Scientist: The target, a histidine kinase-like ATPase domain from Streptomyces, has only one tryptophan, and it lies at the edge of the site we're looking at, close to a helix that mixes greasy and charged residues. What are the two starting sequences?

Colleague: The target chain first, then the 85-residue minibinder.

Target: MTNLLEAASPDARSMAQSGPGQLLIELDLSAKSIHHAKTIAMENVRLWGLDELAPDIGLSVAELLTNVMRHAAPAVEDGGLKAGHCLVQRVAGGVVVVVHDDDPGLPQERDADPDSVDGRGLILVRALAANVIVVPSPTGKDIVAVFMSPGPAAP

Starting binder: SKLQKKILNLMRNIGSAIRSDDPLDIEEIEKSFEELEELLEKFVEEVEENDDADEEDEELIALLKAMKESVVAEFEEKKKEYQQQ

Predicted complex (target, then binder):
């Protein structure tokens, strides 16, 4: 299995900007900026002719970025907004969304925790996406959500 | 914002033209990109002239530009393929 993170995001450093079939979203995370990111992701997916995937991708982008923003709450003391990184990548058969999260913890481990609300966003994404892969790393994790195009049946 | 919606609609129309099975109308698409540039410049001017504008309005500009770069890249790749046939 090819590393989806490398396939979806291996060129993030060599691609300082969006490319063909790629939308790189870099922003300072806030409720408003996340709303903008959702809108832009949905519109770009529609631009690719994948209108049927746009709502689920938009909701998933918003939930994943919101989850990342909420994990930054302990770092509020430095007064800055956390930077967000989200790649939306067209692939054969669909779209892949990659969001980086500095928190290495798995959201499902929080179901026994009063703060399990943070884990609910990933549960929603798993319900919307065809597959969700969590890729651990020394600096946190990447959440990879795969959305499958139903093909040319859409008018 | 009406200008934001107009920008997004224009990009969608360009994307549709790029994906079309019809022969690629390079001149029409380039004209559309010129209009897109004009609309983006107007949007930037609106944000810069609005004393109430905030950093999130400027971030929306950056996001729209990121989307435009994706559309431009799609067109340039398609144009290159079309002209080499």
């Amino acid at each position: 299995m090819t590393n989806l993170l490398e396939a979806a995001s291996p060129d993030a450093r060599s691609m300082a900007q969006s490319g063909p079939g790629q939308l790189l979203i870099e922003l300072d995370l806030s409720a408003k900026s996340i709303h903008h990111a959702k809108t832009i992701a949905m519109e770009n997916v529609r631009l690719w002719g994948l209108d049927e995937l746009a709502p689920d991708i938009g909701l998933s982008v918003a939930e994943l970025l919101t989850n990342v923003m909420r994990h930054a709450a302990p770092a509020v003391e430095d007064g800055g907004l956390k930077a967000g990184h989200c790649l939306v990548q067209r692939v054969a058969g669909g779209v892949v969304v990659v969001v980086h999260d500095d928190d290495p913890g798995l959201p499902q481990e929080r179901d026994a925790d009063p703060d399990s609300v943070d884990g609910r966003g990933l549960i929603l994404v798993r319900a919307l996406a065809a597959n969700v892969i969590v890729v651990p790393s020394p600096t946190g994790k990447d959440i990879v959500a795969v959305f499958m195009s139903p093909g040319p049946a859409a008018p | 914002s009406k200008l934001q919606k107009k920008i997004l609609n224009l990009m969608r129309n360009i994307g549709s033209a790029i994906r079309s099975d019809d022969p690629l109308d390079i001149e029409e698409i380039e004209k559309s990109f010129e209009e897109l540039e004009e609309l983006l410049e107007k949007f930037v001017e609106e944000v810069e002239e609005n004393d109430d504008a905030d950093e999130e309005d400027e971030e929306l500009i950056a996001l729209l530009k990121a989307m435009k770069e994706s559309v431009v890249a799609e067109f340039e790749e398609k144009k290159k393929e079309y002209q080499q046939q």

The tryptophan is the target's Trp48. The site also takes in the helix from Lys32 to Arg46, the strand from Gln22 to Asp28, and the loop around Gly19 and Pro20. Everything here is computed, structures and outcomes alike: each effect is a model's judgment of a predicted interface, and no experiment has tested it. The starting binder isn't placed on the target with any confidence, so early contacts can't be read.

Scientist: Take M67L first, on the binder's third helix. What does swapping one greasy side chain for another do?

Colleague: M67L ranks lower than the starting design, which stays the running best. Neither version has a dependable placement, so no contacts account for the drop. Both side chains are nonpolar; they differ mainly in shape and flexibility.

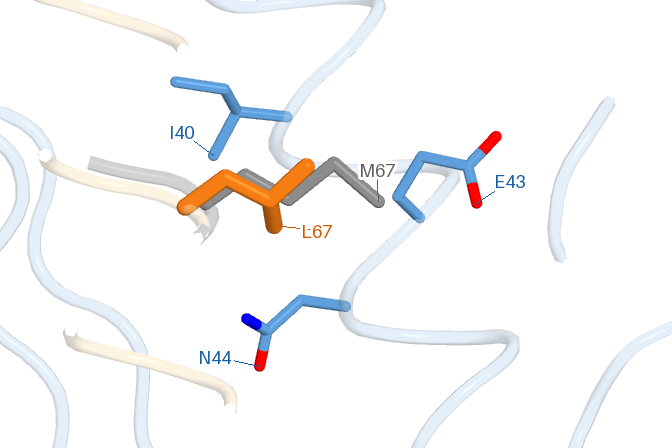
Close-up of M67L, the old binder laid onto the new pose, with the old side chain gray, the new one orange, and the target's Ile40, Glu43 and Asn44 blue. Throughout, dashed lines are the polar contacts of just the one model drawn; some don't hold up in repeat predictions, and the text doesn't count them.

Scientist: Next is E59Y, also on the third helix. An acid becomes a large aromatic. How does it fare?

Colleague: The replacement is expected to hurt, and the starting design remains the running best. Tyr59 gives up a negative charge and adds a ring, but without a trustworthy pose before or after, I can't say which matters.

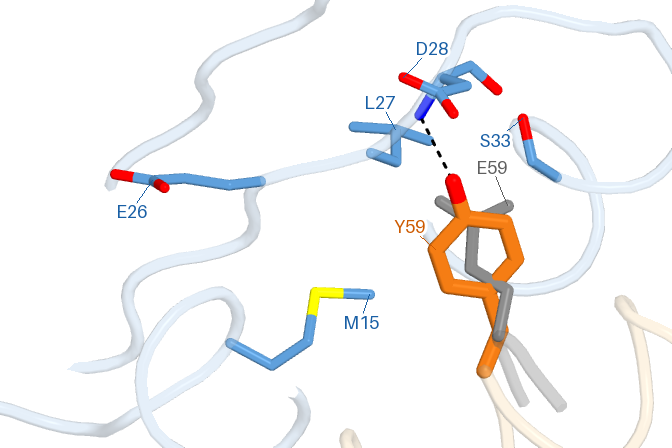
Close-up of E59Y, with the target's Met15, Glu26, Leu27, Asp28 and Ser33 drawn.

Scientist: R19P moves to the binder's first helix. What happens with proline there?

Colleague: Predicted affinity is lower, and the variant is set aside. The placement is unclear in both versions. A likely reason lies within the binder itself: proline fits poorly inside a helix, so it may disturb the fold.

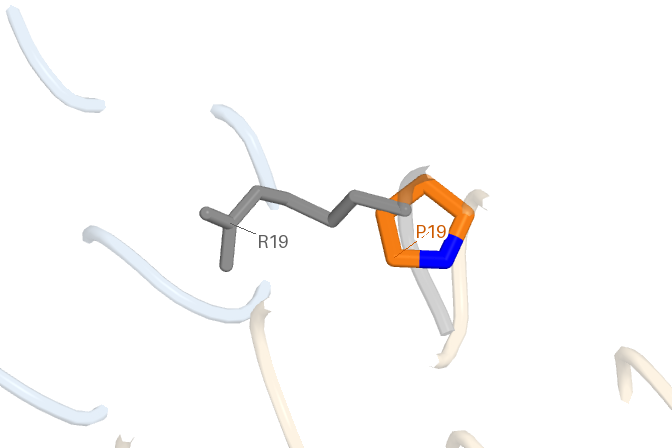
Close-up of R19P, the old binder laid onto the new pose, with no target residue close enough to be drawn.

Scientist: The same arginine can also become isoleucine, R19I. Does losing the charge matter?

Colleague: R19I ranks about level with the starting design, which is kept. There is still no reliable pose. Isoleucine removes the positive charge but, unlike proline, is compatible with a helix, which may be why the two replacements differ.

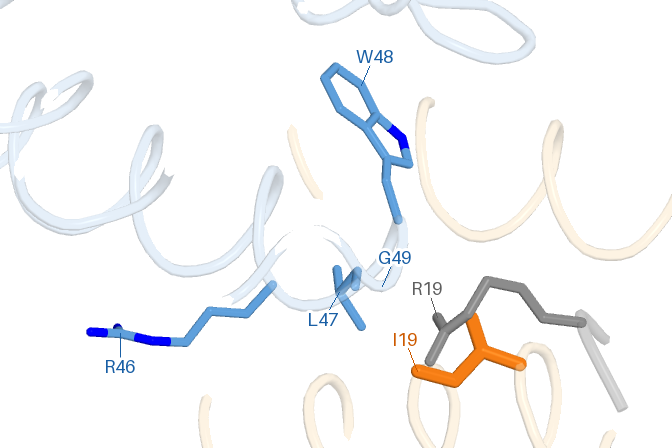
Close-up of R19I, with the target's Arg46, Leu47, Trp48 and Gly49 drawn.

Scientist: G15K puts a long, positively charged side chain where the first helix had none. What is the result?

Colleague: The modelled interaction gets weaker, so the starting design carries on. Neither Gly15 nor Lys15 can be assigned a contact with confidence, and the predictions leave the cause open.

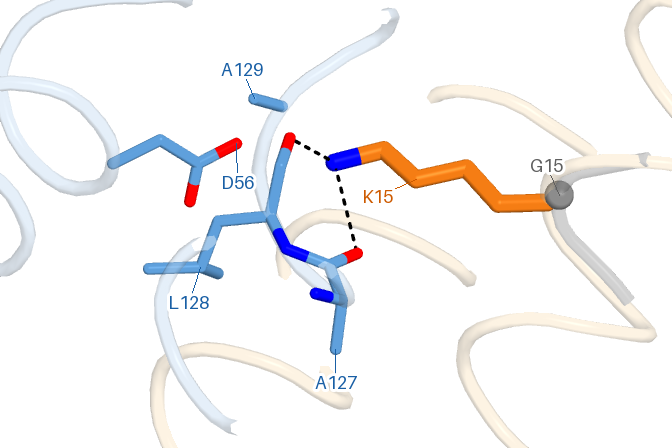
Close-up of G15K, the old binder laid onto the new pose, with the target's Asp56, Ala127, Leu128 and Ala129 drawn.

Scientist: Back to position 59 with E59V, a small greasy side chain this time. Better or worse?

Colleague: Worse: E59V ranks below the starting design and isn't carried forward. Valine, like tyrosine before it, lacks the acid's charge, but with no firm placement the contacts can't tell us whether that is the reason.

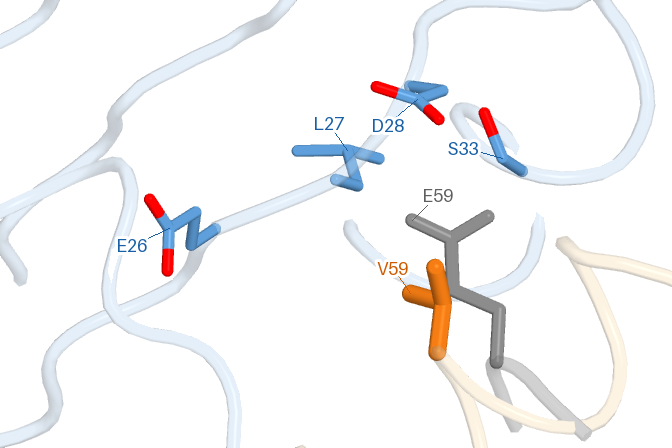
Close-up of E59V, with the target's Glu26, Leu27, Asp28 and Ser33 drawn.

Scientist: Now a double variant, D54E/E69N. The first replacement lengthens an acid in the loop before the third helix; the second makes an acid on that helix neutral. What do they do together?

Colleague: Together they are expected to help, by a large margin, and this variant becomes the running best. The binder now has a readable pose. Glu54 forms a salt bridge with the target's Lys32, while Asn69 makes only slight contact with the target's Ser18. Glutamate's extra length may help it reach the lysine, but the pair was never split here, so neither replacement can claim the gain.

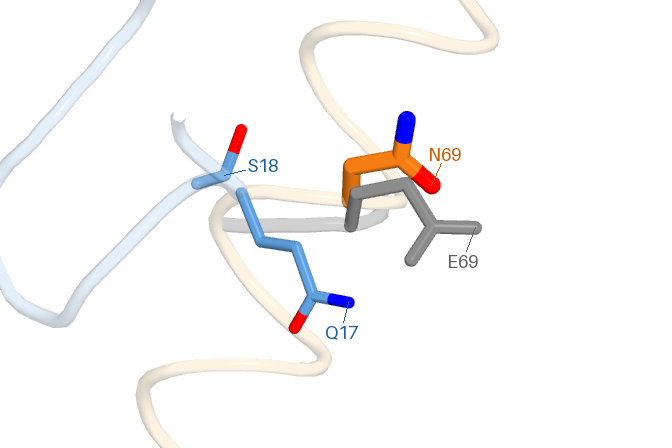
Close-up of E69N, with the target's Gln17 and Ser18 drawn.

Scientist: From that design, consider L8G/E59K. One replacement strips a side chain from the first helix, and the other reverses a charge on the third. What follows?

Colleague: The modelled interaction gets much weaker, and D54E/E69N remains the running best. Before the change, the binder's Leu8 rests against the target's Glu43, and Glu59 lies along Leu27 with its negative charge near that of Asp28. Afterwards the confident placement is gone. Glycine has no side chain to replace leucine's contact, which may contribute, but the two effects can't be separated. Lysine's charge should suit Asp28, so simple charge matching doesn't explain the loss.

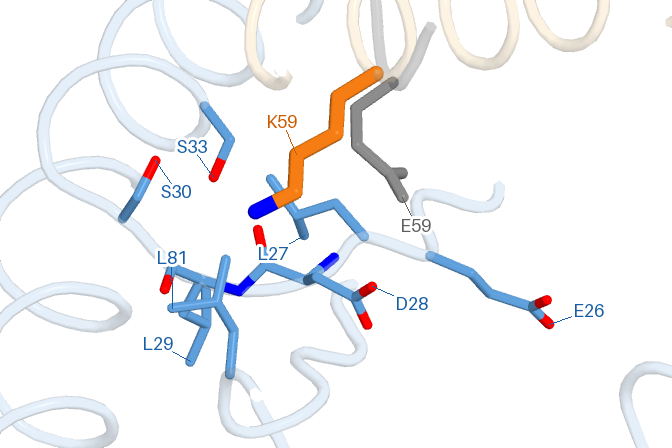
Close-up of E59K, the variant laid onto the earlier design's pose, with the target's Glu26, Leu27, Asp28, Leu29, Ser30, Ser33 and Leu81 drawn.

Scientist: L63M is a single replacement in the middle of the third helix. Does methionine behave differently from leucine there?

Colleague: Very differently: L63M ranks far higher and becomes the running best. Leu63 already touches the target's Ile25, His36 and Ile40. Met63 keeps those and adds Leu27 and Ala37, and the binder's Leu60 now also meets Ile40. There are costs, since Ser70 loses a hydrogen bond to Asn44 and Glu55 comes near the like-charged Asp28. Methionine's longer, more flexible side chain probably covers more of this greasy patch.

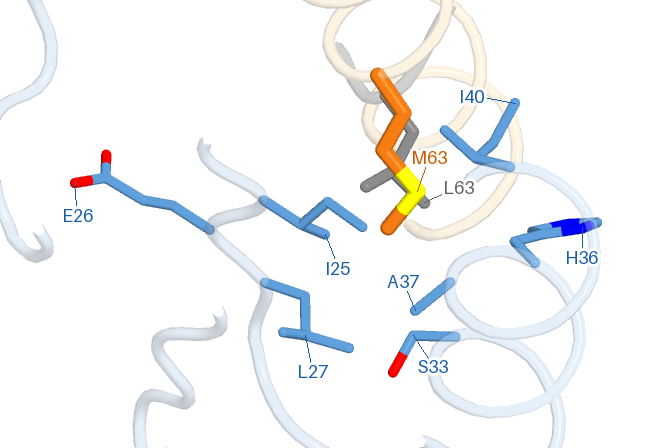
Close-up of L63M, with the target's Ile25, Glu26, Leu27, Ser33, His36, Ala37 and Ile40 drawn.

Scientist: N69S trades one small polar side chain for a smaller one, at a position changed earlier. Any effect?

Colleague: Hardly any; the two rank about level, and the L63M design is kept. Asn69 has no lasting contact with the target, and Ser69 only grazes Ser18. With so little at stake there, a flat result is unsurprising.

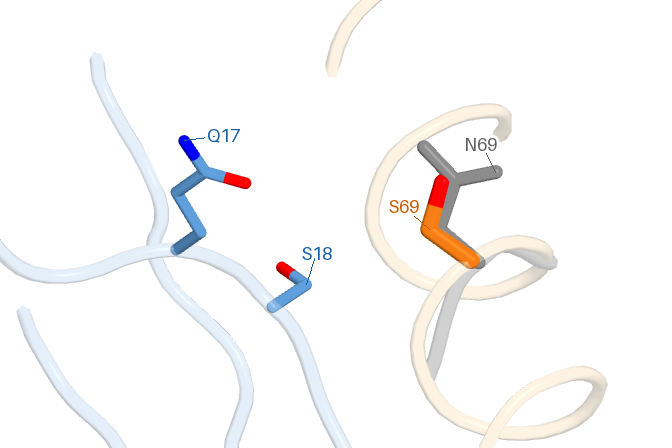
Close-up of N69S, with the target's Gln17 and Ser18 drawn.

Scientist: A66I adds bulk on the third helix, facing the target's strand. Does the extra greasy surface pay?

Colleague: No, predicted affinity is far lower, and the running best is unchanged. Ala66 lightly touches the target's Ser18, Leu23 and Leu24. Ile66 settles against Leu23, and its backbone hydrogen-bonds to Ser18. Yet the binder's Ser70 loses its side-chain hydrogen bond to the backbone of Gln22. My inference is that isoleucine is too bulky for this close approach and disturbs its surroundings.

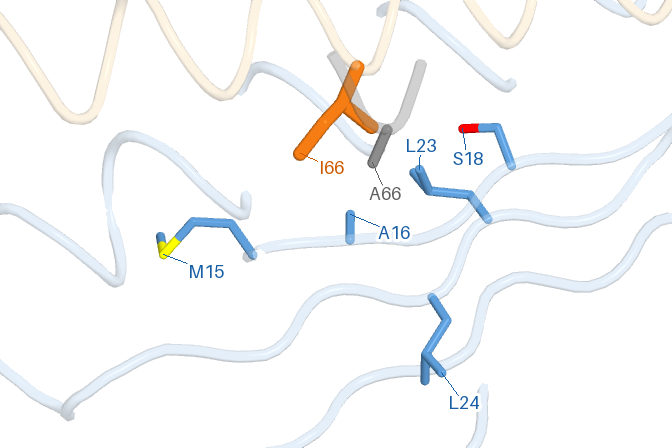
Close-up of A66I, with the target's Met15, Ala16, Ser18, Leu23 and Leu24 drawn.

Scientist: The next variant is M63R/E77L. It puts a charge at position 63 and removes one near the end of the same helix. How does the pair come out?

Colleague: The pair is expected to hurt badly, and the L63M design stays in front. Met63 sits among Ile25, Leu27, His36, Ala37 and Ile40 of the target, and Glu77 lies against Pro20. Neither contact survives in a pose the model trusts. A charged arginine is a poor match for so greasy a patch, which is a plausible cause, though E77L could share the blame.

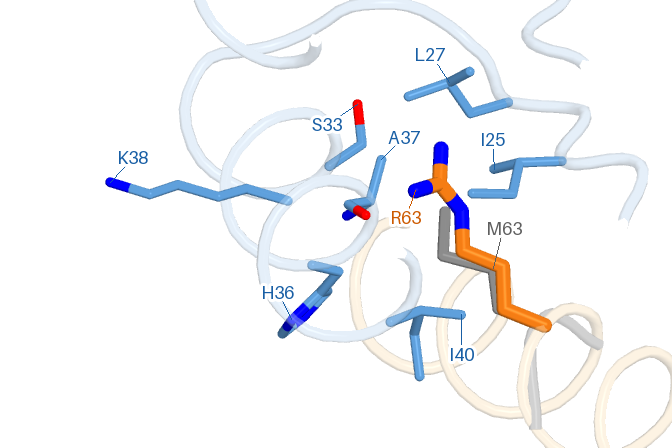
Close-up of M63R, the variant laid onto the earlier design's pose, with the target's Ile25, Leu27, Ser33, His36, Ala37, Lys38 and Ile40 drawn.

Scientist: E59Q keeps the size of the side chain and drops its charge. What does that do beside the target's Asp28?

Colleague: E59Q ranks higher, a plain gain, and becomes the running best. Glu59 hydrogen-bonds to the backbone of Asp28 while its charge sits near that residue's own. Gln59 keeps the hydrogen bond and the contact with Asp28, though it gives up Leu27. Relief from the repulsion between two acids is the likely benefit.

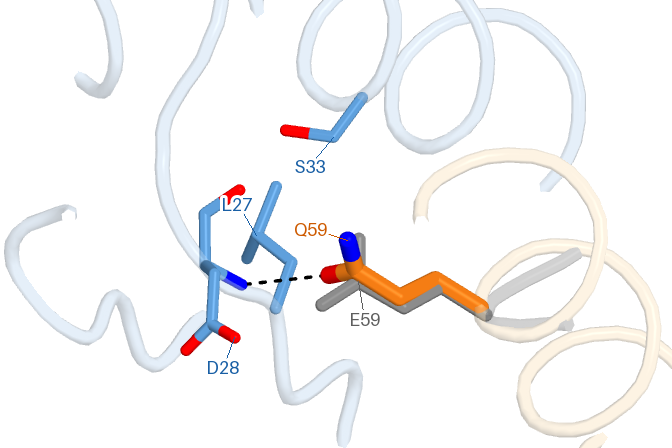
Close-up of E59Q, with the target's Leu27, Asp28 and Ser33 drawn.

Scientist: With that in place, M63L returns position 63 to leucine. Does the earlier difference hold?

Colleague: It does. The modelled interaction gets far weaker, and the E59Q design remains the running best. Leu63 keeps Ile25, His36 and Ile40 but gives up Leu27 and Ala37, while the binder's Leu60 loses Ile40. Met67 gains contact with Leu47, evidently not enough to compensate. Leucine's shorter reach again fits the result.

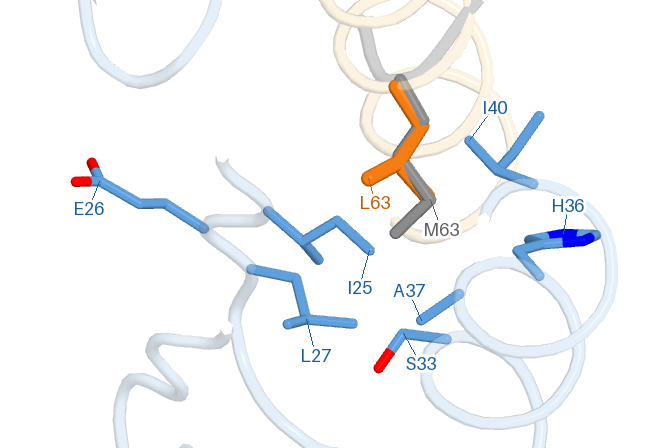
Close-up of M63L, with the target's Ile25, Glu26, Leu27, Ser33, His36, Ala37 and Ile40 drawn.

Scientist: What about A62E, next door on the helix, where a small neutral residue becomes an acid?

Colleague: A62E is predicted to make no real difference, and the running best is kept. Neither Ala62 nor Glu62 has a lasting contact with the target, so the new charge has little there to help or offend.

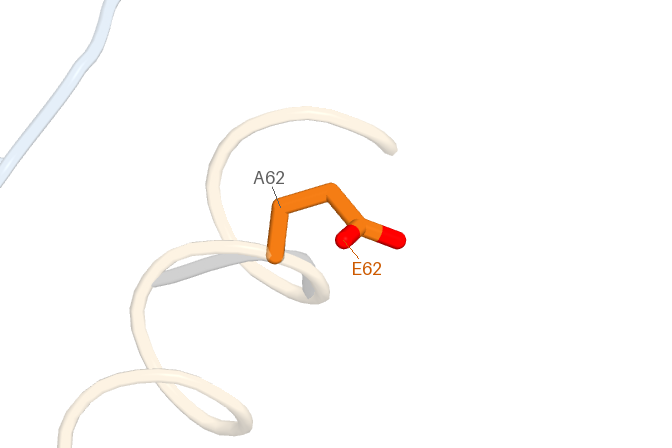
Close-up of A62E, with no target residue close enough to be drawn.

Scientist: P23E/A73I joins a loop replacement to a bulkier residue on the third helix. Where does that land?

Colleague: About level with the running best, which isn't replaced. Position 23 has no steady contact either way, and both Ala73 and Ile73 rest on the target's Gly19 and Pro20. Elsewhere there is an exchange. Gln59 and Ala62 gain the target's Met15, and Ala66 gains Gln17, while Leu8 loses Glu43, Leu60 loses Ile40, and Arg19 loses its hydrogen bond to the backbone of Leu47. Those gains and losses may roughly cancel.

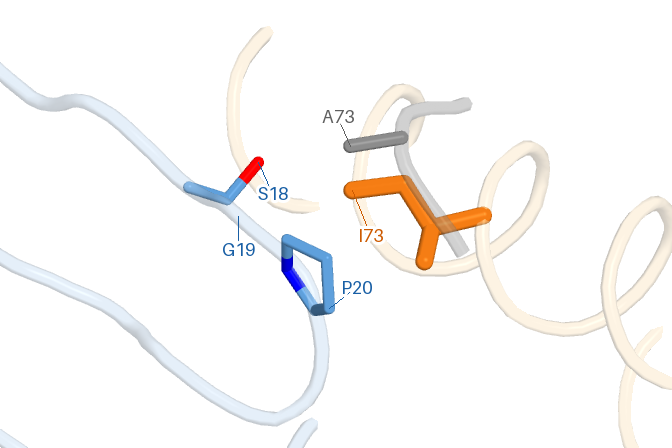
Close-up of A73I, with the target's Ser18, Gly19 and Pro20 drawn.

Scientist: D57Y/Q59K changes two neighbors at the start of the third helix, one losing a negative charge and the other gaining a positive one. What is the prediction?

Colleague: Predicted affinity is much lower, and the E59Q design stays ahead. Asp57 forms a salt bridge with the target's Lys32, and Gln59 hydrogen-bonds to the backbone of Asp28. With both replaced, the confident pose disappears. Uncharged tyrosine can't make that salt bridge, a likely part of the loss, but the share due to lysine is unknown.

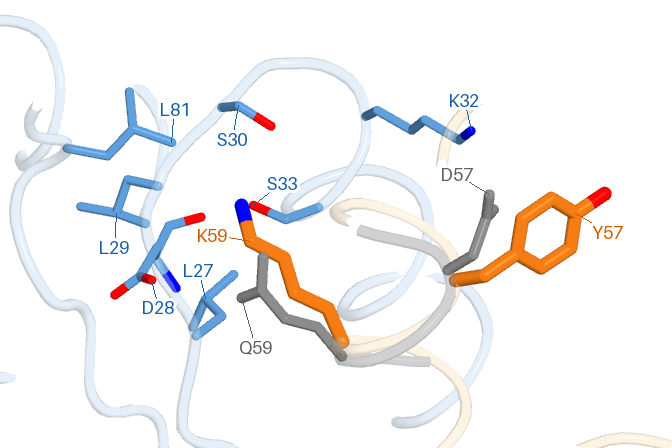
Close-up of D57Y and Q59K, the variant laid onto the earlier design's pose, with the target's Leu27, Asp28, Leu29, Ser30, Lys32 and Ser33 and Leu81 drawn.

Scientist: And M11E, which places an acid on the first helix near the target's Leu47?

Colleague: It is expected to hurt severely, so the running best stands. Met11 and Glu11 both make only marginal contact with Leu47. The contacts therefore don't explain so large a drop.

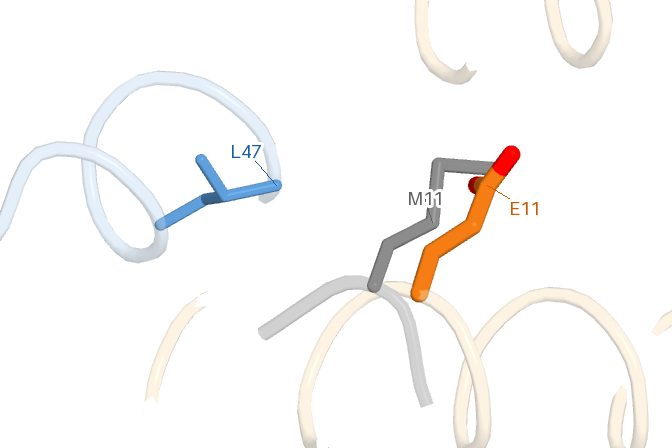
Close-up of M11E, with the target's Leu47 drawn.

Scientist: Which design finishes on top, then, and what sets it apart?

Colleague: The E59Q design, which carries D54E, E69N, L63M and E59Q relative to the start and ranks far above it.

Final binder: SKLQKKILNLMRNIGSAIRSDDPLDIEEIEKSFEELEELLEKFVEEVEENDDAEEEDEQLIAMLKAMKNSVVAEFEEKKKEYQQQ

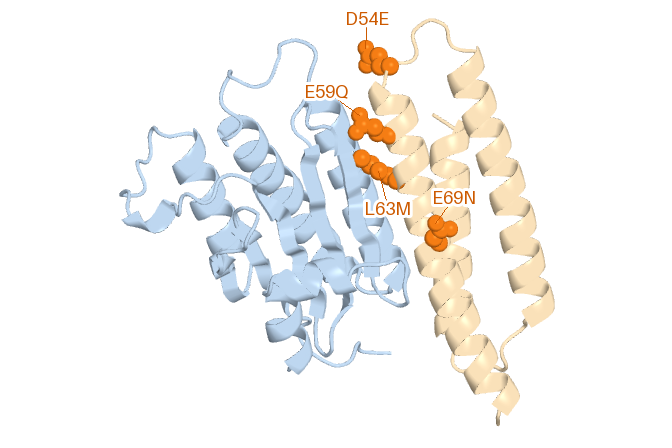
The whole final complex, with the target pale blue, the binder pale orange, and the side chains that differ from the start shown as orange spheres.

Scientist: So what does this target want from a binder?

Colleague: The predictions favor a third helix with a flexible, greasy center. Met63 is the best-supported choice: leucine ranks far lower in both backgrounds, and arginine fails too, though alongside E77L. Leu60, Leu64 and Met67 extend that surface over the target's Ile40.

At the start of the helix, acids suit Lys32. Glu54 and Asp57 both form salt bridges with it, although neither position was tested alone. Beside Asp28, a neutral side chain that can hydrogen-bond, Gln59, is favored over glutamate. Lysine appears only in losing pairs, so its own effect is unsettled.

Farther along, the helix needs to stay slim at Ala66, where isoleucine is costly. Ser70 hydrogen-bonds to the backbones of Gly19 and Gln22, and Glu74 pairs with Arg90 and hydrogen-bonds to Trp48; neither was varied. Positions 62 and 69 look tolerant of the changes tried.

On the first helix, Arg12 forms a salt bridge with Glu43, and Arg19 reaches the backbone of Leu47 and lies against Trp48. Proline at 19 is best avoided, as is an acid at 11, even though the reason for the latter remains unclear.